The binder covered a patch of a YokE-like PH domain-containing protein from Actinomycetota where aromatic and aliphatic side chains lay beside a group of lysines and arginines. All structures and binding effects here were computed, and would need experiments to confirm them.

Target sequence: MTAAEIQREKDLLPFGWGRFGKSLDHLTDLTEPSERLLAACVGLNPTFEHRTITLAGGLRELSKSTNVVLAATDRQLLIVATGAGGAPREHTSLDYRGMEVVEVGKRDLRVRWPEAEMQVKGIAKSMLPAFATALRDQLAG

Starting minibinder: MSLEEFFEKRLAGNEKEQDELVYELLDAAEESGDARFFDHAMSLANYFLENPGMQDRDAATAAYERITA

A model of the two together, with the target as the first chain:
Amino acid sequence: MTAAEIQREKDLLPFGWGRFGKSLDHLTDLTEPSERLLAACVGLNPTFEHRTITLAGGLRELSKSTNVVLAATDRQLLIVATGAGGAPREHTSLDYRGMEVVEVGKRDLRVRWPEAEMQVKGIAKSMLPAFATALRDQLAG
Amino acid sequence: MSLEEFFEKRLAGNEKEQDELVYELLDAAEESGDARFFDHAMSLANYFLENPGMQDRDAATAAYERITA
């Protein structure tokens, strides 16, 4: 994942959202050098509904977060929880297999996979359309 | 837009849902370029997350009180 790909997504951040730049920068620590960033977005109030009895501990910690960065790569969907200051905290990696985009609204996104369903609200309008398109294209392929 | 103008035009006299109140603040932030509206949106979103039993008809009053406190 390149600095140029990350800067492209940082340039989409609306005025006042610059604090999330640190969490976008952190994506290089979570990915291989050859892994490509397709799109990212930032949102508030992530919630999770479990579809199985067993849930990975990472999702429980993410459900306590107030903010999230989502990154669709050519290999995975990364979910990075952030603090109020936008700094990265916990993260989890989701396999695209069995994943679907359930709903895309003005500032909200619902994504489902075999273990759970996630809803993210308060998404930056400048980032959501490109993110949803990239995720859907990746899932179709 | 000032906080008073925002409240009068977007929030006052409305029984908006919690999500809609937050989205109005985010819209105001993007329209005005004033980071204070984003900070209020984030604070309000966190408040609603921590108070899941709050009725929608009370949400606008709670938003006003938190924003102006």
């Amino acid at each position: 994942m390149t600095a140029a790909e990350i800067q492209r997504e940082k340039d989409l951040l609306p005025f006042g959202w610059g604090r999330f730049g640190k969490s976008l920068d952190h994506l290089t620590d979570l990915t291989e050098p050859s892994e490509r960033l397709l799109a990212a977005c930032v949102g508030l109030n992530p919630t999770f509904e479990h579809r199985t009895i067993t849930l990975a501990g990472g999702l429980r910690e993410l459900s306590k977060s107030t903010n999230v960065v989502l990154a669709a790569t050519d290999r995975q969907l990364l979910i990075v929880a952030t603090g109020a200051g936008g700094a990265p905290r916990e993260h989890t990696s989701l396999d695209y297999r069995g994943m679907e985009v359930v709903e895309v609204g003005k500032r909200d996104l619902r994504v489902r996979w075999p273990e759970a369903e996630m809803q993210v609200k308060g998404i930056a309008k400048s980032m959501l359309p490109a993110f949803a398109t990239a995720l859907r294209d990746q899932l179709a392929g | 837009m000032s906080l008073e103008e925002f409240f009068e035009k977007r929030l006052a006299g409305n029984e908006k849902e919690q999500d809609e109140l937050v989205y109005e603040l985010l819209d105001a932030a993007e329209e005005s370029g004033d980071a204070r509206f984003f900070d209020h949106a984030m604070s309000l979103a966190n408040y609603f997350l921590e108070n899941p039993g709050m009725q929608d008809r009370d949400a606008a009053t709670a938003a006003y009180e938190r924003i102006t406190a």

The binder met this patch with its second and third helices. Each design was made from, and compared with, the best one so far, called the incumbent.

The first edit was Y to F at position 23, where the tyrosine in helix 2 lay against the target's R107, K121 and G122. The design ranked worse. It could not be placed reliably on the target, perhaps because these charged neighbours preferred a polar group to a bare ring.

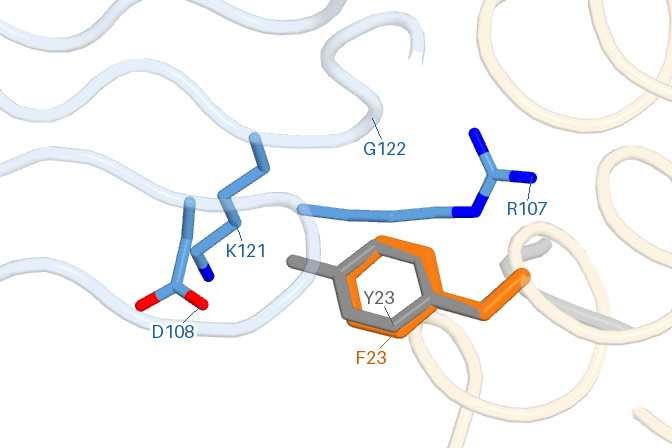
Y to F at position 23 near target R107, D108, K121 and G122, with the old side chain gray, the new one orange and target residues blue. Each close-up shows one of several predicted models, with close polar atoms joined by dashes; the discussion ignores those that don't recur across predictions.

Next came D to T at position 27, A to Y at 41 and L to T at 49. The aspartate formed salt bridges with target K106, R107 and K125, while the other two only brushed the target. Computed binding went down. The complex was uncertain, and the lost charge was a plausible but unisolated cause.

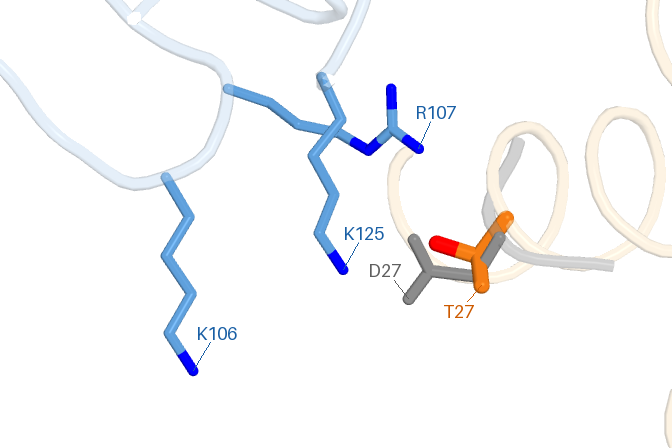
D to T at position 27, beside target K106, R107 and K125.

M to F at position 42 replaced a helix 3 methionine resting on target A84. This design ranked far better and became the incumbent. The ring lay against target W17, R19, F20 and L44, probably filling a largely hydrophobic site that methionine had underused.

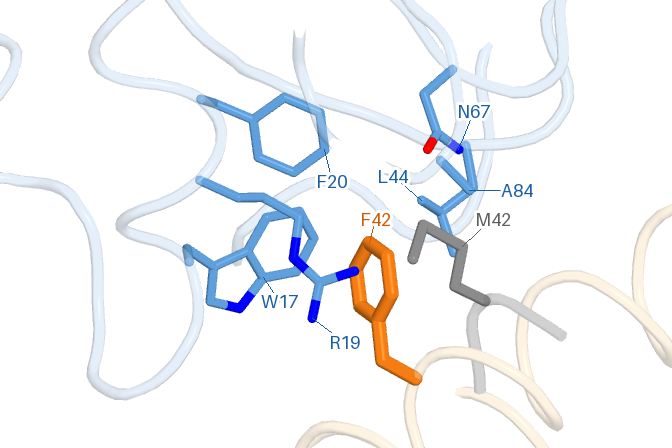
M to F at position 42, among target W17, R19, F20, L44 and A84.

Three edits followed: R to L at position 10, Y to D at 23 and A to D at 35. The arginine had no lasting target contact, the tyrosine touched target R107, D108 and G122, and the alanine grazed target F15. Computed binding rose sharply, and all three were carried forward. Binder D23 lay against target R107 and binder D35 against target F15. Extra negative charge may have suited this basic surface, though no single edit could be credited.

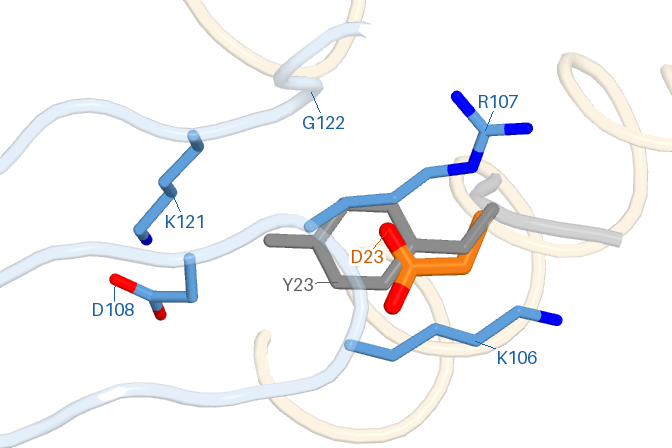
Y to D at position 23, near target K106, R107 and D108.

D to E at position 23 was combined with G to V at 33 and F to Y at 42. The aspartate touched target R107, the loop glycine skimmed target F15, and the phenylalanine sat by target W17 and F20. The set was predicted to be very harmful. No dependable complex emerged to show why, although valine can strain a loop built around glycine.

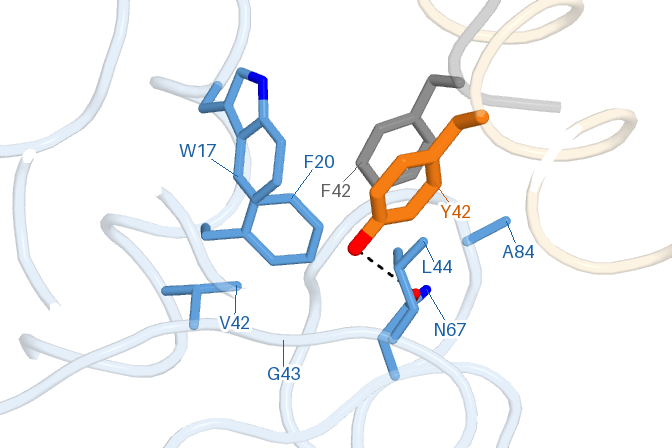
F to Y at position 42, among target W17, F20, L44, N67 and A84.

In helix 2, E to R at position 15 came with D to L at 19 and L to F at 26. The glutamate lay close to target K121, the aspartate formed a salt bridge with it, and the leucine touched target R107 and G122. The result ranked much worse. Binder F26 reached target W17 and L44, but the salt bridge was gone, so removing acids near that lysine may have been costly.

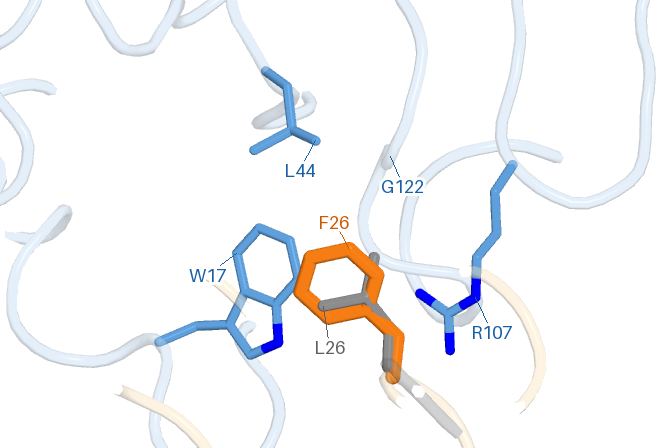
L to F at position 26, near target W17, L44, R107 and G122.

L to V at position 49 shortened a residue that touched target L44, N45 and K121 and made a backbone hydrogen bond to N45. Computed binding fell steeply. Valine kept only the L44 contact, and binder D19 came near the like-charged target D108, suggesting an unfavourable shift in the interface.

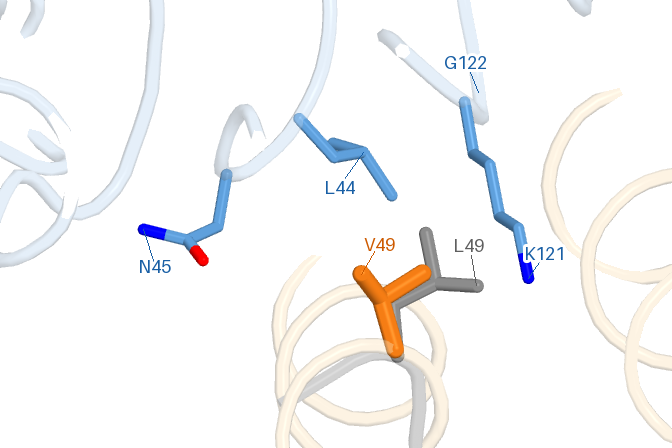
L to V at position 49, beside target L44, N45 and K121.

The same leucine, with the same contacts, was the subject of L to T at position 49. This edit was predicted to be harmless, and the incumbent stayed. Threonine also touched only target L44, but binder E50 settled against target N45 and T66. That may have compensated, since side-chain size could not explain the difference from valine.

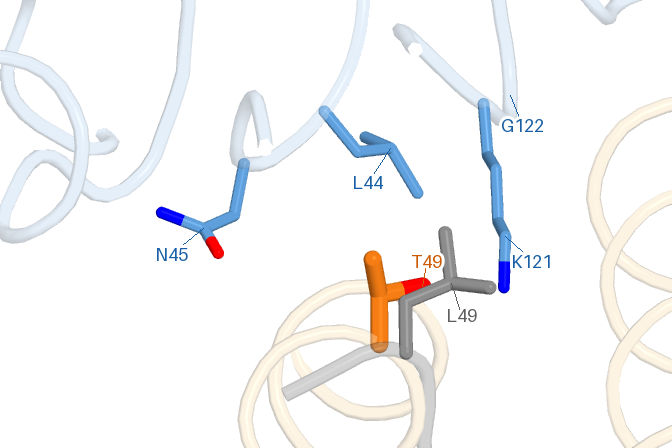
L to T at position 49, beside target L44, N45 and K121.

D to W at position 27 replaced the acid paired with target K106, R107 and K125. The design ranked far worse. Its position on the target was unresolved, probably because a bulky neutral ring could not satisfy that cluster of positive charges.

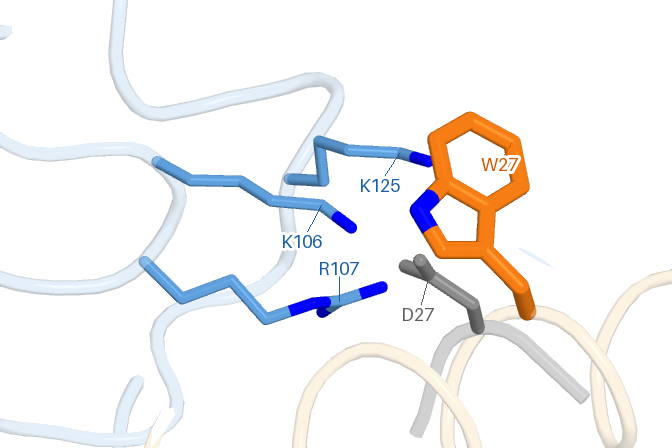
D to W at position 27, overlaid on the incumbent's pose near target K106, R107 and K125.

With D to F at position 35, the residue edited was the aspartate resting on target F15. The ranking hardly moved. The ring touched target F15 and G16 without evident benefit, suggesting that this position needed no particular charge.

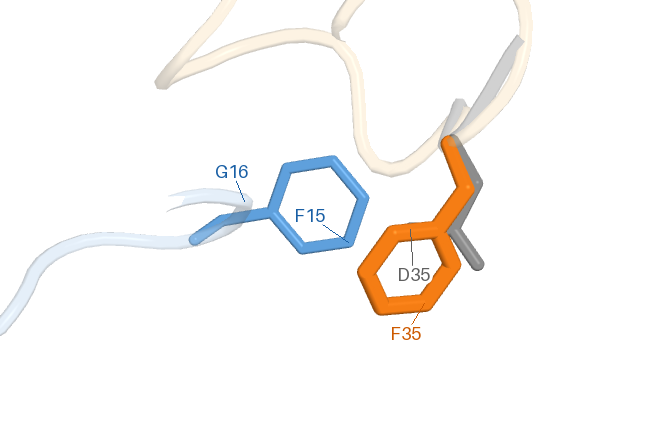
D to F at position 35, next to target F15 and G16.

Another design joined D to Y at position 23, H to N at 40 and F to L at 42. The aspartate touched target R107, the histidine had no regular partner, and the phenylalanine contacted target W17, R19, F20, L44 and N67. Together they were predicted to be harmful. Tyrosine regained a hydrogen bond to target D108, but leucine reached only R19 and L44, so lost aromatic packing was a likely contributor.

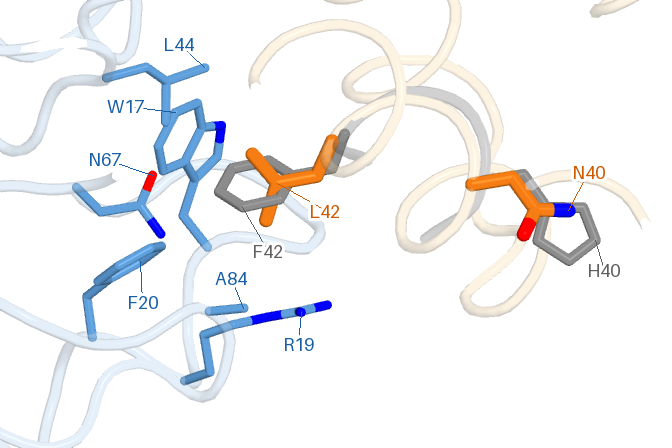
F to L at position 42 and H to N at 40, shown with target W17, R19, F20 and L44.

E to Y at position 30 removed a glutamate that lay on target P14 and W17, hydrogen-bonded to W17 and formed a salt bridge with R107. Computed binding dropped a long way. The model gave no trustworthy placement, and presumably tyrosine could not reproduce the carboxylate's polar contacts.

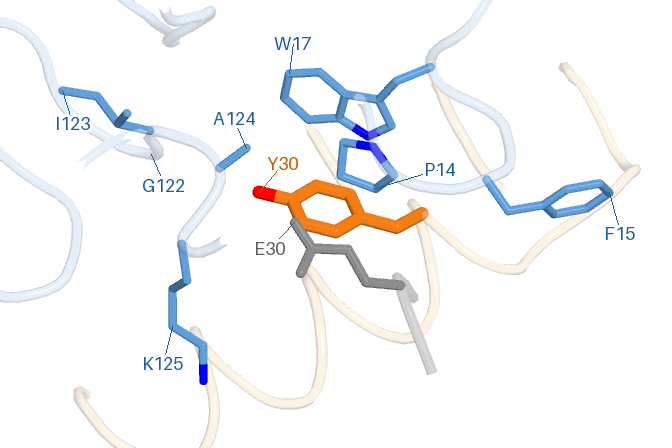
E to Y at position 30, near target P14, F15 and W17.

D to N at position 39 neutralised the acid in a salt bridge with target R19. Predicted binding was essentially unchanged. Asparagine hydrogen-bonded to the same arginine, so a polar partner apparently sufficed.

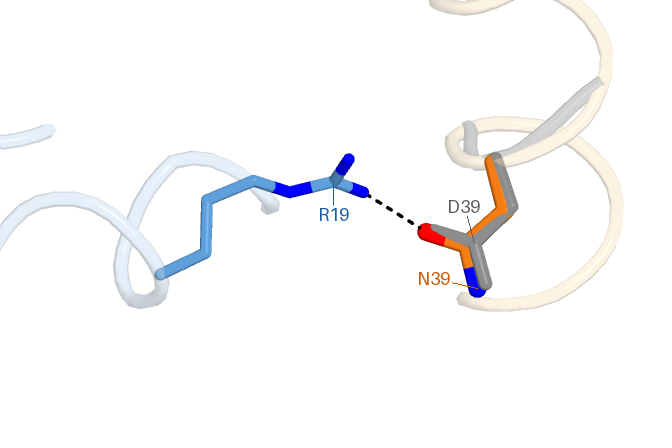
D to N at position 39, beside target R19.

L to D at position 26 put an acid where leucine had lain against target R107 and G122. It was predicted to be severely harmful. No convincing complex formed in the model; despite the nearby arginine, enclosing a charge in this packed spot was probably costly.

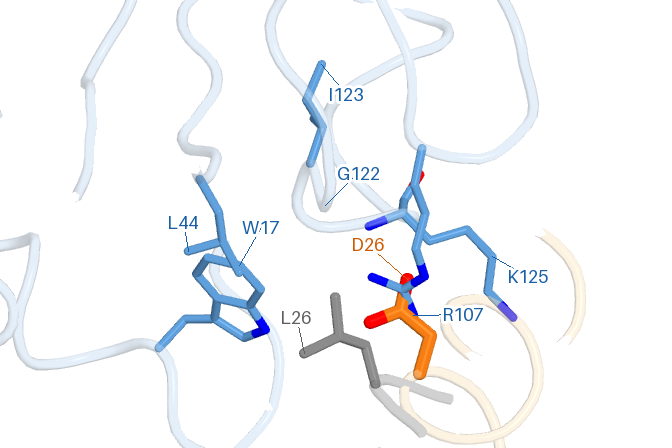
L to D at position 26, overlaid on the incumbent's pose near target W17, L44, R107 and G122.

F to Y at position 6, T to I at 61 and Y to F at 64 altered residues in helices 1 and 4 with no persistent target contact. This design ranked about level with the incumbent. The new side chains also stayed clear of the target, which likely explained the indifference.

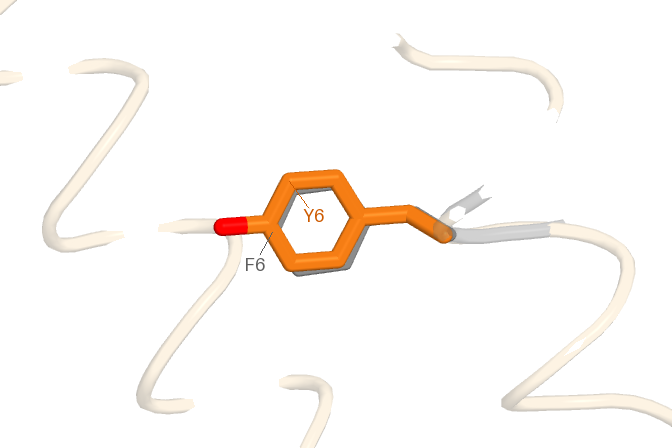
F to Y at position 6, with no target residue near enough to draw.

On its own, F to Y at position 42 added a hydroxyl to the ring lying among target W17, R19, F20, L44 and N67. The edit was predicted to be harmless but was not adopted. Tyrosine kept the hydrophobic contacts and hydrogen-bonded to target N67 and the backbone of A84. The earlier setback involving this edit therefore probably depended on its companions at 23 and 33.

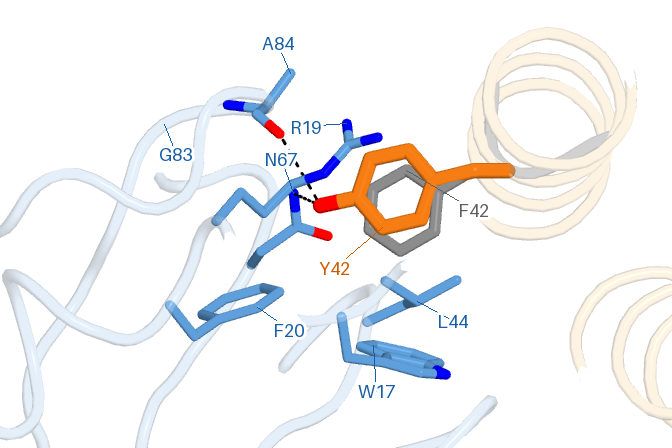
F to Y at position 42, among target W17, R19, F20, L44, N67 and A84.

E to M at position 30 was tried with F to Y at 38 and E to A at 50. These residues had respectively paired with target R107 and W17, covered target F15, G16 and W17, and hydrogen-bonded to target T66. Computed binding went far down. The arrangement was uncertain, but the decline fitted the earlier cost of replacing binder E30.

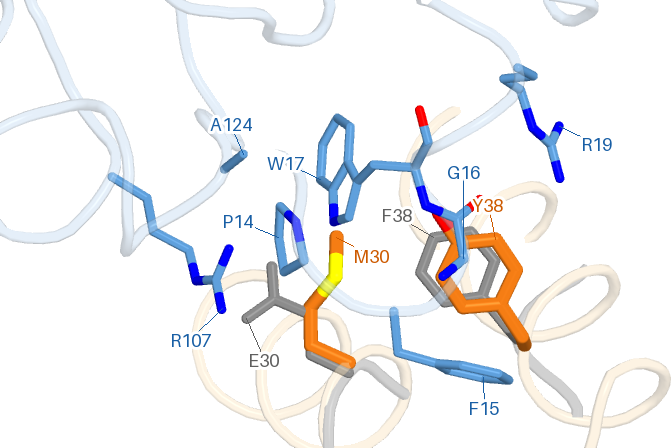
E to M at position 30 and F to Y at 38, overlaid on the incumbent's pose near target P14, F15, W17 and R107.

D to I at position 27 accompanied F to L at 38 and N to R at 46. The aspartate bridged target K106, R107 and K125, the phenylalanine covered target F15 to W17, and the asparagine touched target L44 and T66. The combination ranked much worse. It lacked a reliable pose, like every design that had given up binder D27, though the other edits may have contributed.

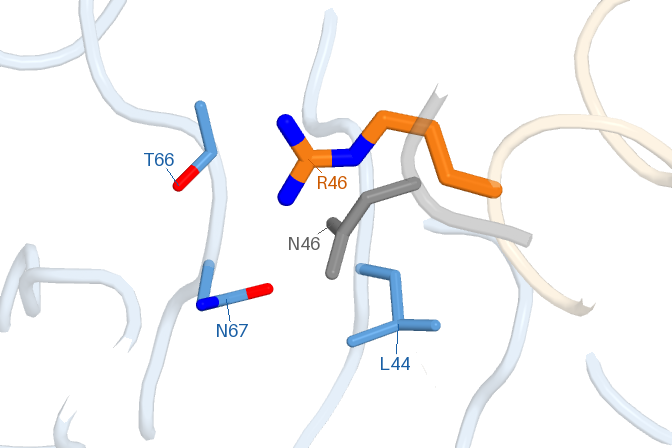
N to R at position 46, near target L44, T66 and N67.

The best design overall carried L10, D23, D35 and F42. It ranked far better than the start, with a confidently predicted interface.

Final minibinder: MSLEEFFEKLLAGNEKEQDELVDELLDAAEESGDDRFFDHAFSLANYFLENPGMQDRDAATAAYERITA

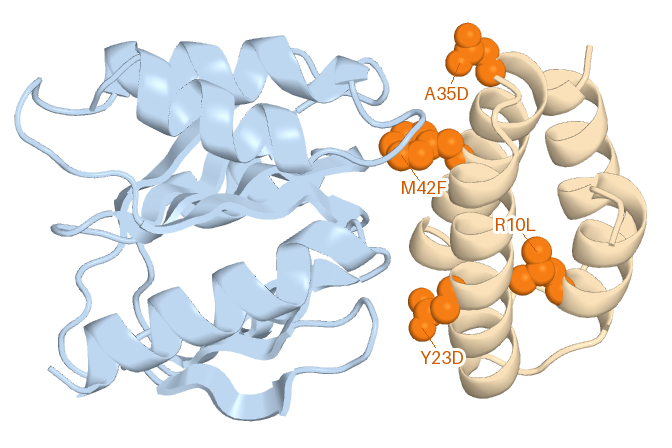
The whole final complex, with the target pale blue, the binder pale orange and side chains differing from the start as orange spheres.

The predictions favoured an aromatic ring, F or Y, at binder position 42, against target W17, R19, F20 and L44. They also favoured an acidic helix 2, with D27 facing target K106, R107 and K125, E30 meeting target W17 and R107, and leucine at 26 packing between the acids. Binder D19, D23 and F38 were worth keeping on weaker evidence, since they were only replaced in combinations. Position 39 accepted D or N, position 35 D or F, and position 49 L or T. The edits to avoid, by these predictions, were aromatic replacements for the acids at 27 and 30, an acid at 26, valine at 49 and, as seen in the starting design, phenylalanine at 23.